User: The target is a DUF4148 domain-containing protein from Cyanophyceae.

Target sequence: MLKYFTFAAVGLSTLMLPMAAQAGELTQREIHQERRIAQGVKSGELNPQELRNLQRREASIAAQRFRFAHNGNGLQPWERRIVNQRLDNVSHSIYKDKHD

Starting nanobody, numbered sequentially along the chain: EVQLVESGGGLVQPGGSLRLSCAASGRTFSMYSMAWFRQAPGQEREFVAGIDWDGGSTLYADSVRGRFTNSRDNSKNTLYLQMNSLRAEDTAVYYCAAKADVFLRFLGRASEYDYWGQGTLVTVSS

Co-folded model of the target and the binder:
């Protein structure tokens, strides 16, 4: 999982799609959650097990969004709903893990 | 806060090998992803190799894949870069860097890294 995102993220940041407005909203949510996780690492509020879980789930969401955006017709409304629901779940987990 | 100190740079002939070390001190080395960057004179700093905070994944720039090996030893708080088959274009100051953002979205963007070493010079000359 992480290998694909690493190469895709580096390569795709220069190839972002003309329809960036829709993908940009989900991508901004992903970036914001990644920053929240990073803050939890710096502050010591997240332990290694929590970090592994959050890292894996967030990376999986980004991979799914990428595949949806490249399946032909761009990111469809029902695909956006799936990604948003998963991002909501991770957001709750970030909050909970930082407050345990 | 993390402090990073590189060592192992020097002069080497083309085709030679060199091993760089990055000693980390301070808290949380084992929860930071690590990378090597390099900067040749007059060039922007470029990504060379990265490794996940737990050592599970390693990633390389295309220009060094197959020649360089990035590894970490969390028990010694040390990151390593084994450089083989060195070429003149590998001449640069090599920097060790660490980030708490373990996601690789901006892996090659130097501005995403929280901590940096002072650098170690590698010169490959005939």
């Amino acid at each position: 999982m992480l290998k694909y995102f690493t190469f895709a993220a580096v390569g795709l940041s220069t190839l972002m799609l003309p329809m960036a407005a829709q993908a940009g909203e989900l991508t901004q949510r992903e970036i914001h959650q990644e920053r929240r996780i990073a803050q939890g690492v710096k502050s010591g509020e997240l332990n290694p097990q929590e970090l592994r879980n959050l890292q894996r789930r967030e990376a999986s969401i980004a991979a799914q969004r990428f595949r949806f955006a490249h399946n032909g017709n761009g990111l469809q409304p029902w695909e956006r709903r799936i990604v948003n629901q998963r991002l909501d779940n991770v957001s709750h987990s970030i909050y909970k893990d930082k407050h345990d | 806060e993390v402090q990073l100190v590189e060592s192992g740079g020097g002069l080497v002939q083309p085709g030679g090998s060199l091993r760089l070390s990055c000693a980390a001190s301070g808290r949380t080395f084992s929860m930071y992803s690590m990378a090597w960057f390099r900067q040749a004179p007059g060039q922007e700093r470029e990504f060379v190799a990265g490794i996940d905070w737990d050592g599970g994944s390693t990633l390389y720039a295309d220009s060094v894949r197959g020649r360089f090996t990035n590894s970490r030893d969390n028990s010694k708080n040390t990151l390593y870069l084994q450089m083989n088959s060195l070429r003149a274009e590998d001449t640069a100051v090599y920097y060790c860097a660490a980030k708490a953002d373990v996601f690789l979205r901006f892996l090659g963007r130097a501005s995403e890294y929280d901590y940096w070493g002072q650098g170690t010079l590698v010169t490959v000359s005939s």

Every structure and outcome here is a computed prediction, not a laboratory measurement.

What's the binding outcome of mutating the binder's Phe103 to Val?

Reply: A large predicted reduction, so the starting design remains the parent. Phe103, in CDR3, rests against the target's Glu34, Ile37, Gln55 and Glu58, while the valine variant has no reliable pose. A short, branched side chain probably cannot span that helical surface.

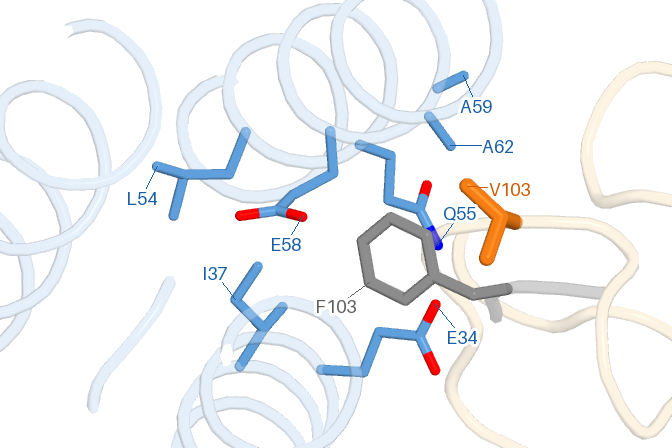
Phe103 (gray) to Val (orange), with target residues including Glu34, Ile37, Gln55 and Glu58 in blue. Here and below, any dashes link polar atoms that lie close in one sampled model; the discussion ignores those that don't recur across predictions.

User: Does Ser57 to Ala with Phe106 to Tyr improve recognition of the target?

Reply: No, predicted recognition worsens sharply, and the parent stays. Ser57 in CDR2 only grazes target Leu2 and Lys3, while Phe106 in CDR3 lies against target Ile31. The variant cannot be placed with confidence, and the two mutations' effects are not separable here.

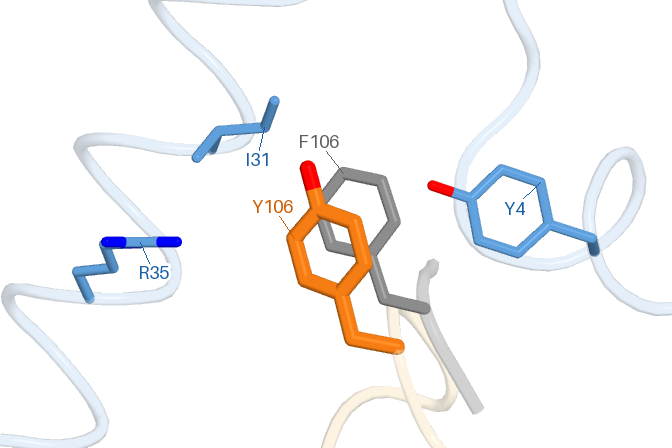
Phe106 to Tyr, near target Tyr4, Ile31 and Arg35.

User: What happens to binding when the binder carries Phe103 to Met and Phe106 to Trp?

Reply: Predicted binding deteriorates greatly, so neither is kept. One contacting phenyl ring becomes a flexible chain and the other a bulkier indole, leaving no dependable pose. Hydrophobic character alone seems insufficient for this pair of positions.

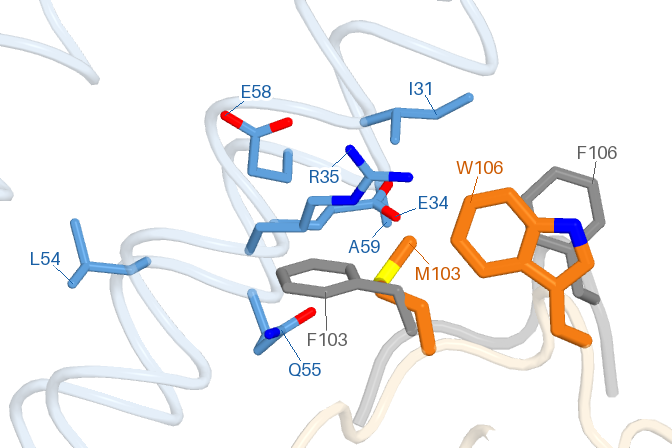
Phe103 to Met and Phe106 to Trp, near target Ile31, Glu34, Arg35 and Gln55.

User: Would you keep or drop the variant with Phe103 to Leu and Phe106 to Tyr?

Reply: Drop it; modelled binding suffers badly. Leucine removes the flat ring lying against target Ile37 and its neighbours, and tyrosine adds a hydroxyl to the ring beside target Ile31. No convincing complex emerges, and both mutations may contribute.

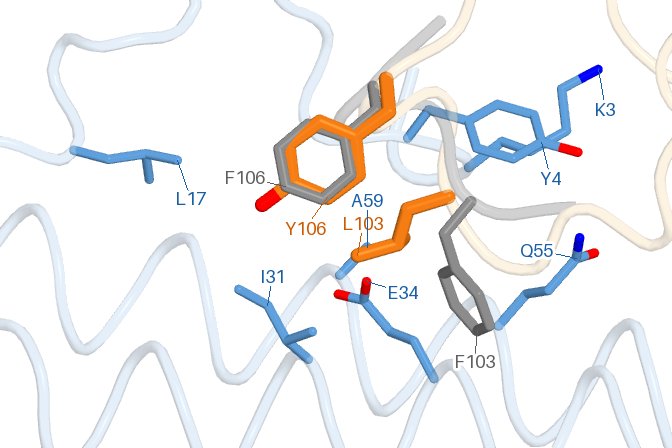
Phe103 to Leu and Phe106 to Tyr, near target Ile31, Glu34 and Gln55.

User: Would Arg105 to Leu likely compromise the binder's hold?

Reply: Yes, the predicted hold is far weaker, so arginine stays. This CDR3 residue forms salt bridges with target Glu30 and Glu34 and leans on Ile31. With leucine the pose becomes uncertain, suggesting that those bridges outweigh any repulsion from the target's nearby Arg65.

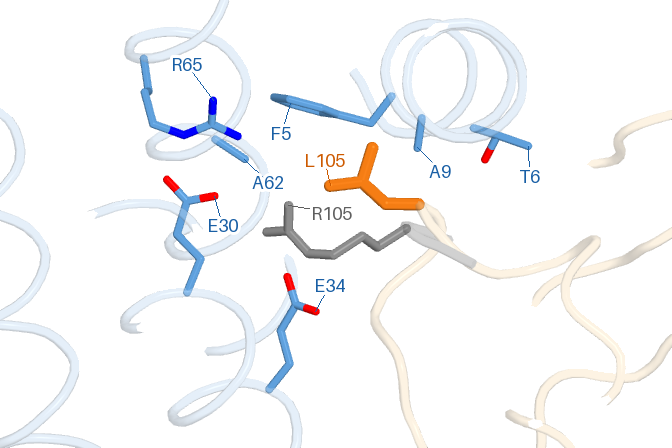
Arg105 to Leu, overlaid on the parent's pose near target Glu30, Glu34 and Arg65.

User: If we swap in Phe106 to Tyr alone, does the binder hold on any differently?

Reply: Yes, it is predicted to hold less well, and the parent stands. The pose shifts, the ring now only brushes target Ile31, and binder Arg105 moves away from target Arg65. The polar hydroxyl may suit this packing site poorly. The loss is smaller than in either pair containing this mutation, suggesting that Ser57 to Ala and Phe103 to Leu each add harm there.

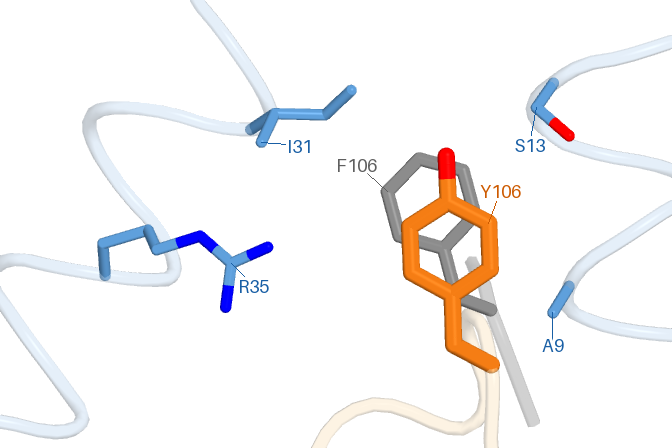
Phe106 to Tyr, beside target Ile31 and Arg35.

User: What's the binding outcome of Ala100 to Val with Leu107 to His?

Reply: A predicted reduction, so both CDR3 mutations are dropped. Ala100 nestles against target Ala38, Val41 and Lys42, whereas valine keeps only the first two. Position 107 has no steady contact either way. The binder shifts, gaining backbone hydrogen bonds with target Arg52 and Gln55 but losing its Asp101 salt bridge to target Arg35 and its Met31 contact with target Asn47. Valine's bulk may be responsible, though histidine could also disturb the loop.

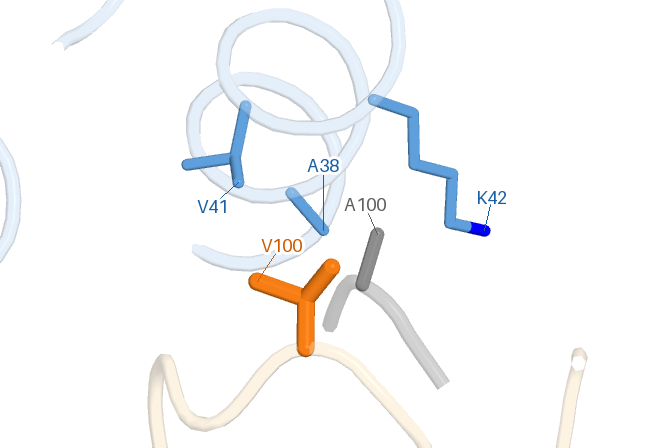
Ala100 to Val, beside target Ala38, Val41 and Lys42.

User: Does Lys99 to Gln confer improved recognition?

Reply: Yes, predicted recognition improves, and this variant becomes the parent. Neither side chain at this CDR3 position steadily touches the target, so the effect is probably indirect. In the shifted pose, binder Trp53 gains packing against target Gln55, and binder Val102 gains a backbone hydrogen bond to it. The binder's Asp101 and Asp114 lose their packing against target Ala38 and Lys42, respectively.

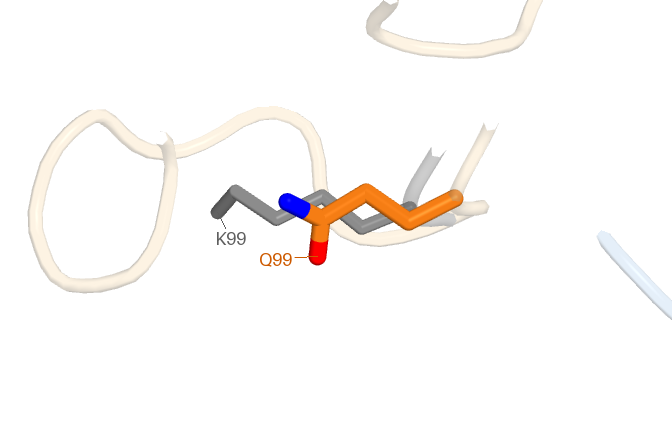
Lys99 to Gln, with no target residue close enough to draw.

User: What happens to binding with Val102 to Leu and Arg105 to Gly?

Reply: It is expected to deteriorate severely, so neither carries forward. Val102 in CDR3 sits against target Leu51 and Gln55, where leucine may be too large. Glycine removes the salt bridges to target Glu30 and Glu34. No trustworthy pose remains, echoing the earlier loss of Arg105, though either mutation could contribute.

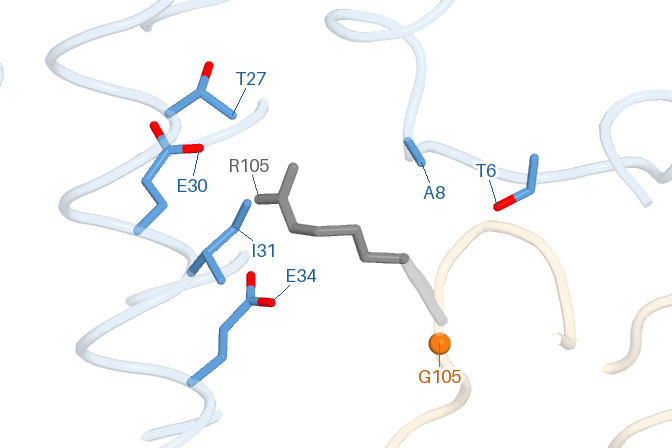
Arg105 to Gly, overlaid on the parent's pose near target Glu30, Ile31 and Glu34.

User: Would you keep or drop the variant with Arg27 to Tyr and Asp101 to Ser?

Reply: Keep it as the new parent; predicted binding improves. Position 27 in CDR1 has no stable target contact just before or after the change. Asp101 in CDR3 holds a negative charge near target Glu34, whereas neutral serine merely skims target Ala38. Relief of repulsion is plausible, but neither mutation is tested alone. Binder Phe106 also loses its contact with target Ile31.

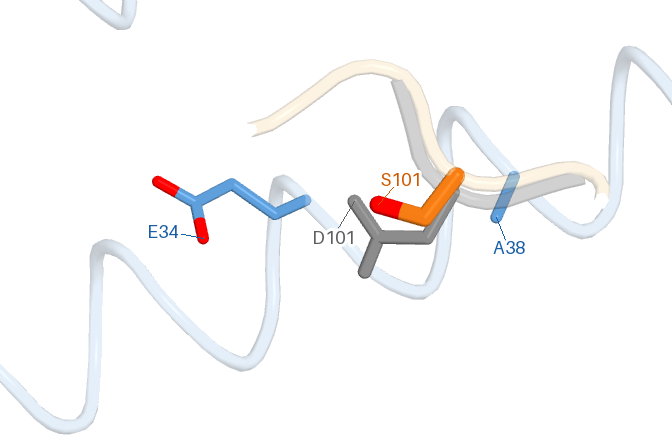
Asp101 to Ser, near target Glu34 and Ala38.

User: Would Phe106 to Glu likely compromise the hold?

Reply: Yes, the computed hold weakens drastically, so phenylalanine stays. In this parent its ring lies against target Glu34 and Arg35, while the glutamate variant finds no reliable pose. It probably both sacrifices packing and repels Glu34.

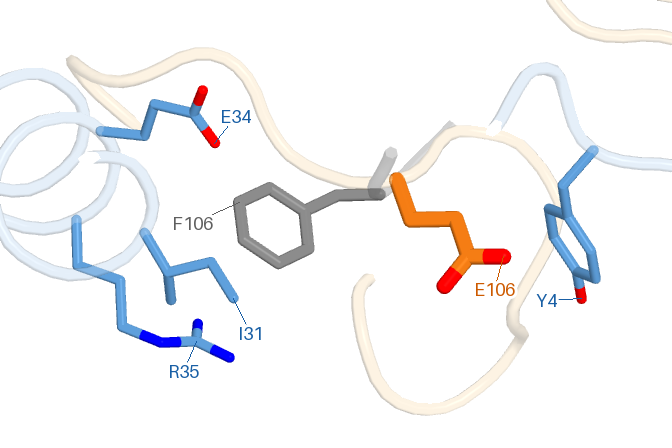
Phe106 to Glu, overlaid on the parent's pose near target Ile31, Glu34 and Arg35.

User: If we swap in Phe103 to Tyr, does the binder hold on any differently?

Reply: Yes, it loses much of its predicted hold, and the parent stands. Tyrosine keeps contact with target Glu34 and Glu58 but loses Ile37 and Gln55. As the pose shifts, binder Asp52 loses a hydrogen bond to target Gln55, and binder Trp53 leaves target Pro48. The site apparently struggles to accommodate even an added hydroxyl.

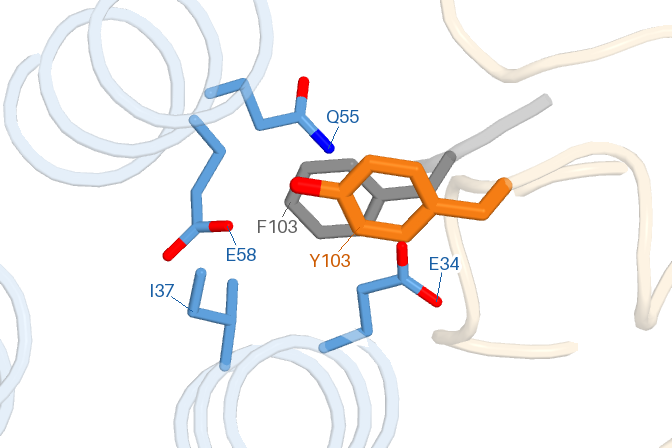
Phe103 to Tyr, among target Glu34, Ile37, Gln55 and Glu58.

User: What's the binding outcome of Phe106 to Leu?

Reply: A large predicted reduction, so it is discarded. Where the ring covers target Glu34 and Arg35, leucine only grazes Arg35. The binder again loses its Asp52 bond to target Gln55 and its Trp53 contact with target Pro48, so the ring may help seat the wider interface.

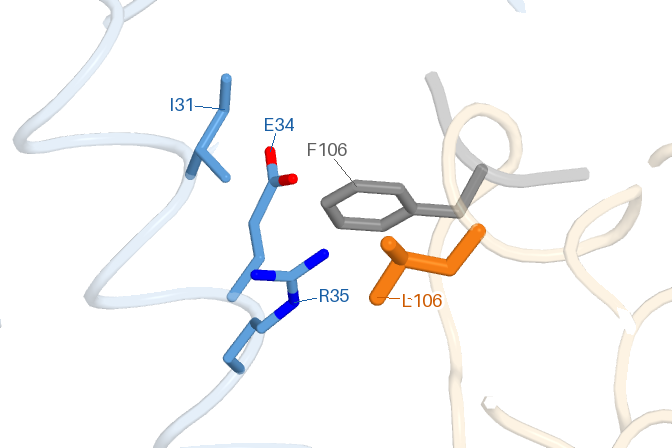
Phe106 to Leu, near target Ile31, Glu34 and Arg35.

User: Does Val102 to Ile with Phe106 to Arg improve recognition?

Reply: No, modelled recognition is far worse, and the parent stays. Isoleucine adds bulk beside target Leu51 and Gln55, while arginine replaces the ring with a positive charge near target Arg35. Without a credible pose or separate variants, the cause remains unresolved.

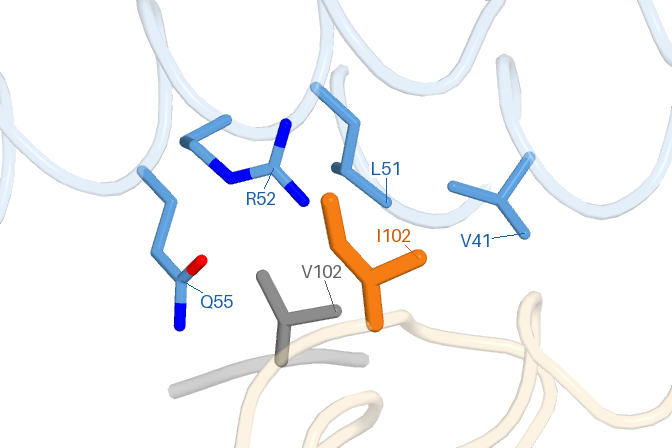
Val102 to Ile, overlaid on the parent's pose near target Val41, Leu51, Arg52 and Gln55.

User: What happens to binding when the binder carries Trp53 to Gln?

Reply: Binding is predicted to improve, making this the parent. Trp53 in CDR2 touches target Pro48, Leu51, Arg52 and Gln55. Glutamine retains just the Leu51 packing and a hydrogen bond to Gln55. Its amide is a natural partner for Gln55, but the contacts alone do not explain the gain.

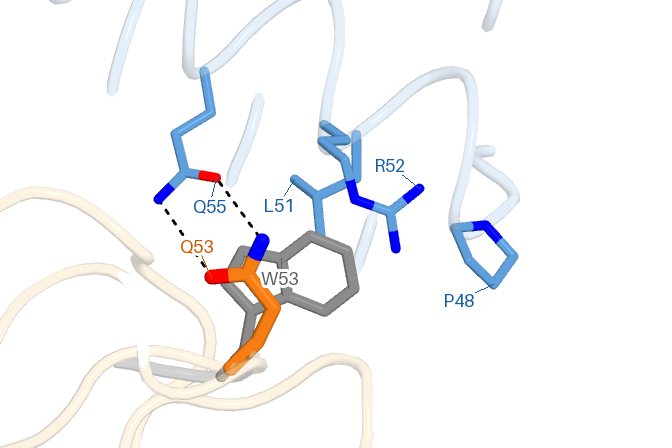
Trp53 to Gln, beside target Pro48, Leu51, Arg52 and Gln55.

User: Would you keep the Phe103 to Gly variant or drop it?

Reply: Drop it; predicted binding suffers heavily. Glycine loses all the ring's contacts. Binder Val102 picks up target Glu34 and Ile37, and binder Met31 reaches target Leu46, but CDR2 loses interactions with target Leu51, Arg52 and Gln55. The rearrangement apparently cannot replace the ring.

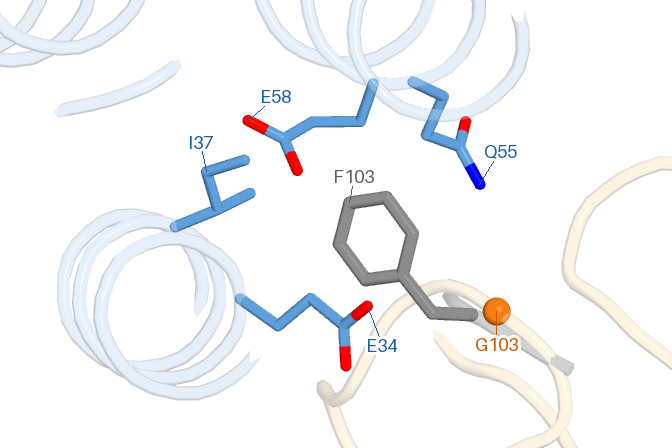
Phe103 to Gly, near target Glu34, Ile37, Gln55 and Glu58.

User: Which design is best overall, and what does this target want from a binder?

Reply: The best carries Arg27 to Tyr, Trp53 to Gln, Lys99 to Gln and Asp101 to Ser. It is predicted to bind far better than the start, with a confidently modelled interface.

Final sequence: EVQLVESGGGLVQPGGSLRLSCAASGYTFSMYSMAWFRQAPGQEREFVAGIDQDGGSTLYADSVRGRFTNSRDNSKNTLYLQMNSLRAEDTAVYYCAAQASVFLRFLGRASEYDYWGQGTLVTVSS

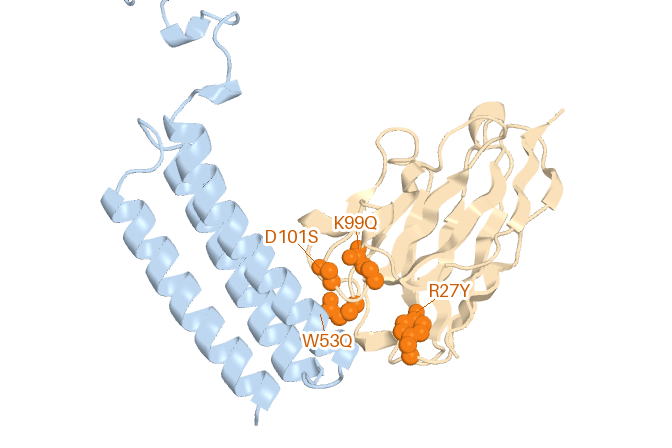
The final complex, with the target pale blue, the binder pale orange and the mutated side chains as orange spheres.

The predictions favor a CDR3 with phenylalanine at 103 against target Glu34, Ile37, Gln55 and Glu58, arginine at 105 pairing with target Glu30 and Glu34, and phenylalanine at 106 against target Glu34 and Arg35. Every variant replacing any of these fares worse, even with similar side chains.

Around them, the binder's Met31, Tyr32, Ala100 and Val102 cover a largely nonpolar patch including target Val41 and Leu51. Its Asp52, Gln53 and Val102 backbone hydrogen-bond to target Gln55, while its acidic Asp54, Glu112 and Asp114 pair with target Arg52, Arg35 and Lys42.

The predictions also favor glutamine at binder positions 53 and 99, and Ser101 together with Tyr27. They argue tentatively against extra bulk at 100 and 102, which change only alongside other mutations, and most clearly against giving up either phenyl ring or the arginine at 105.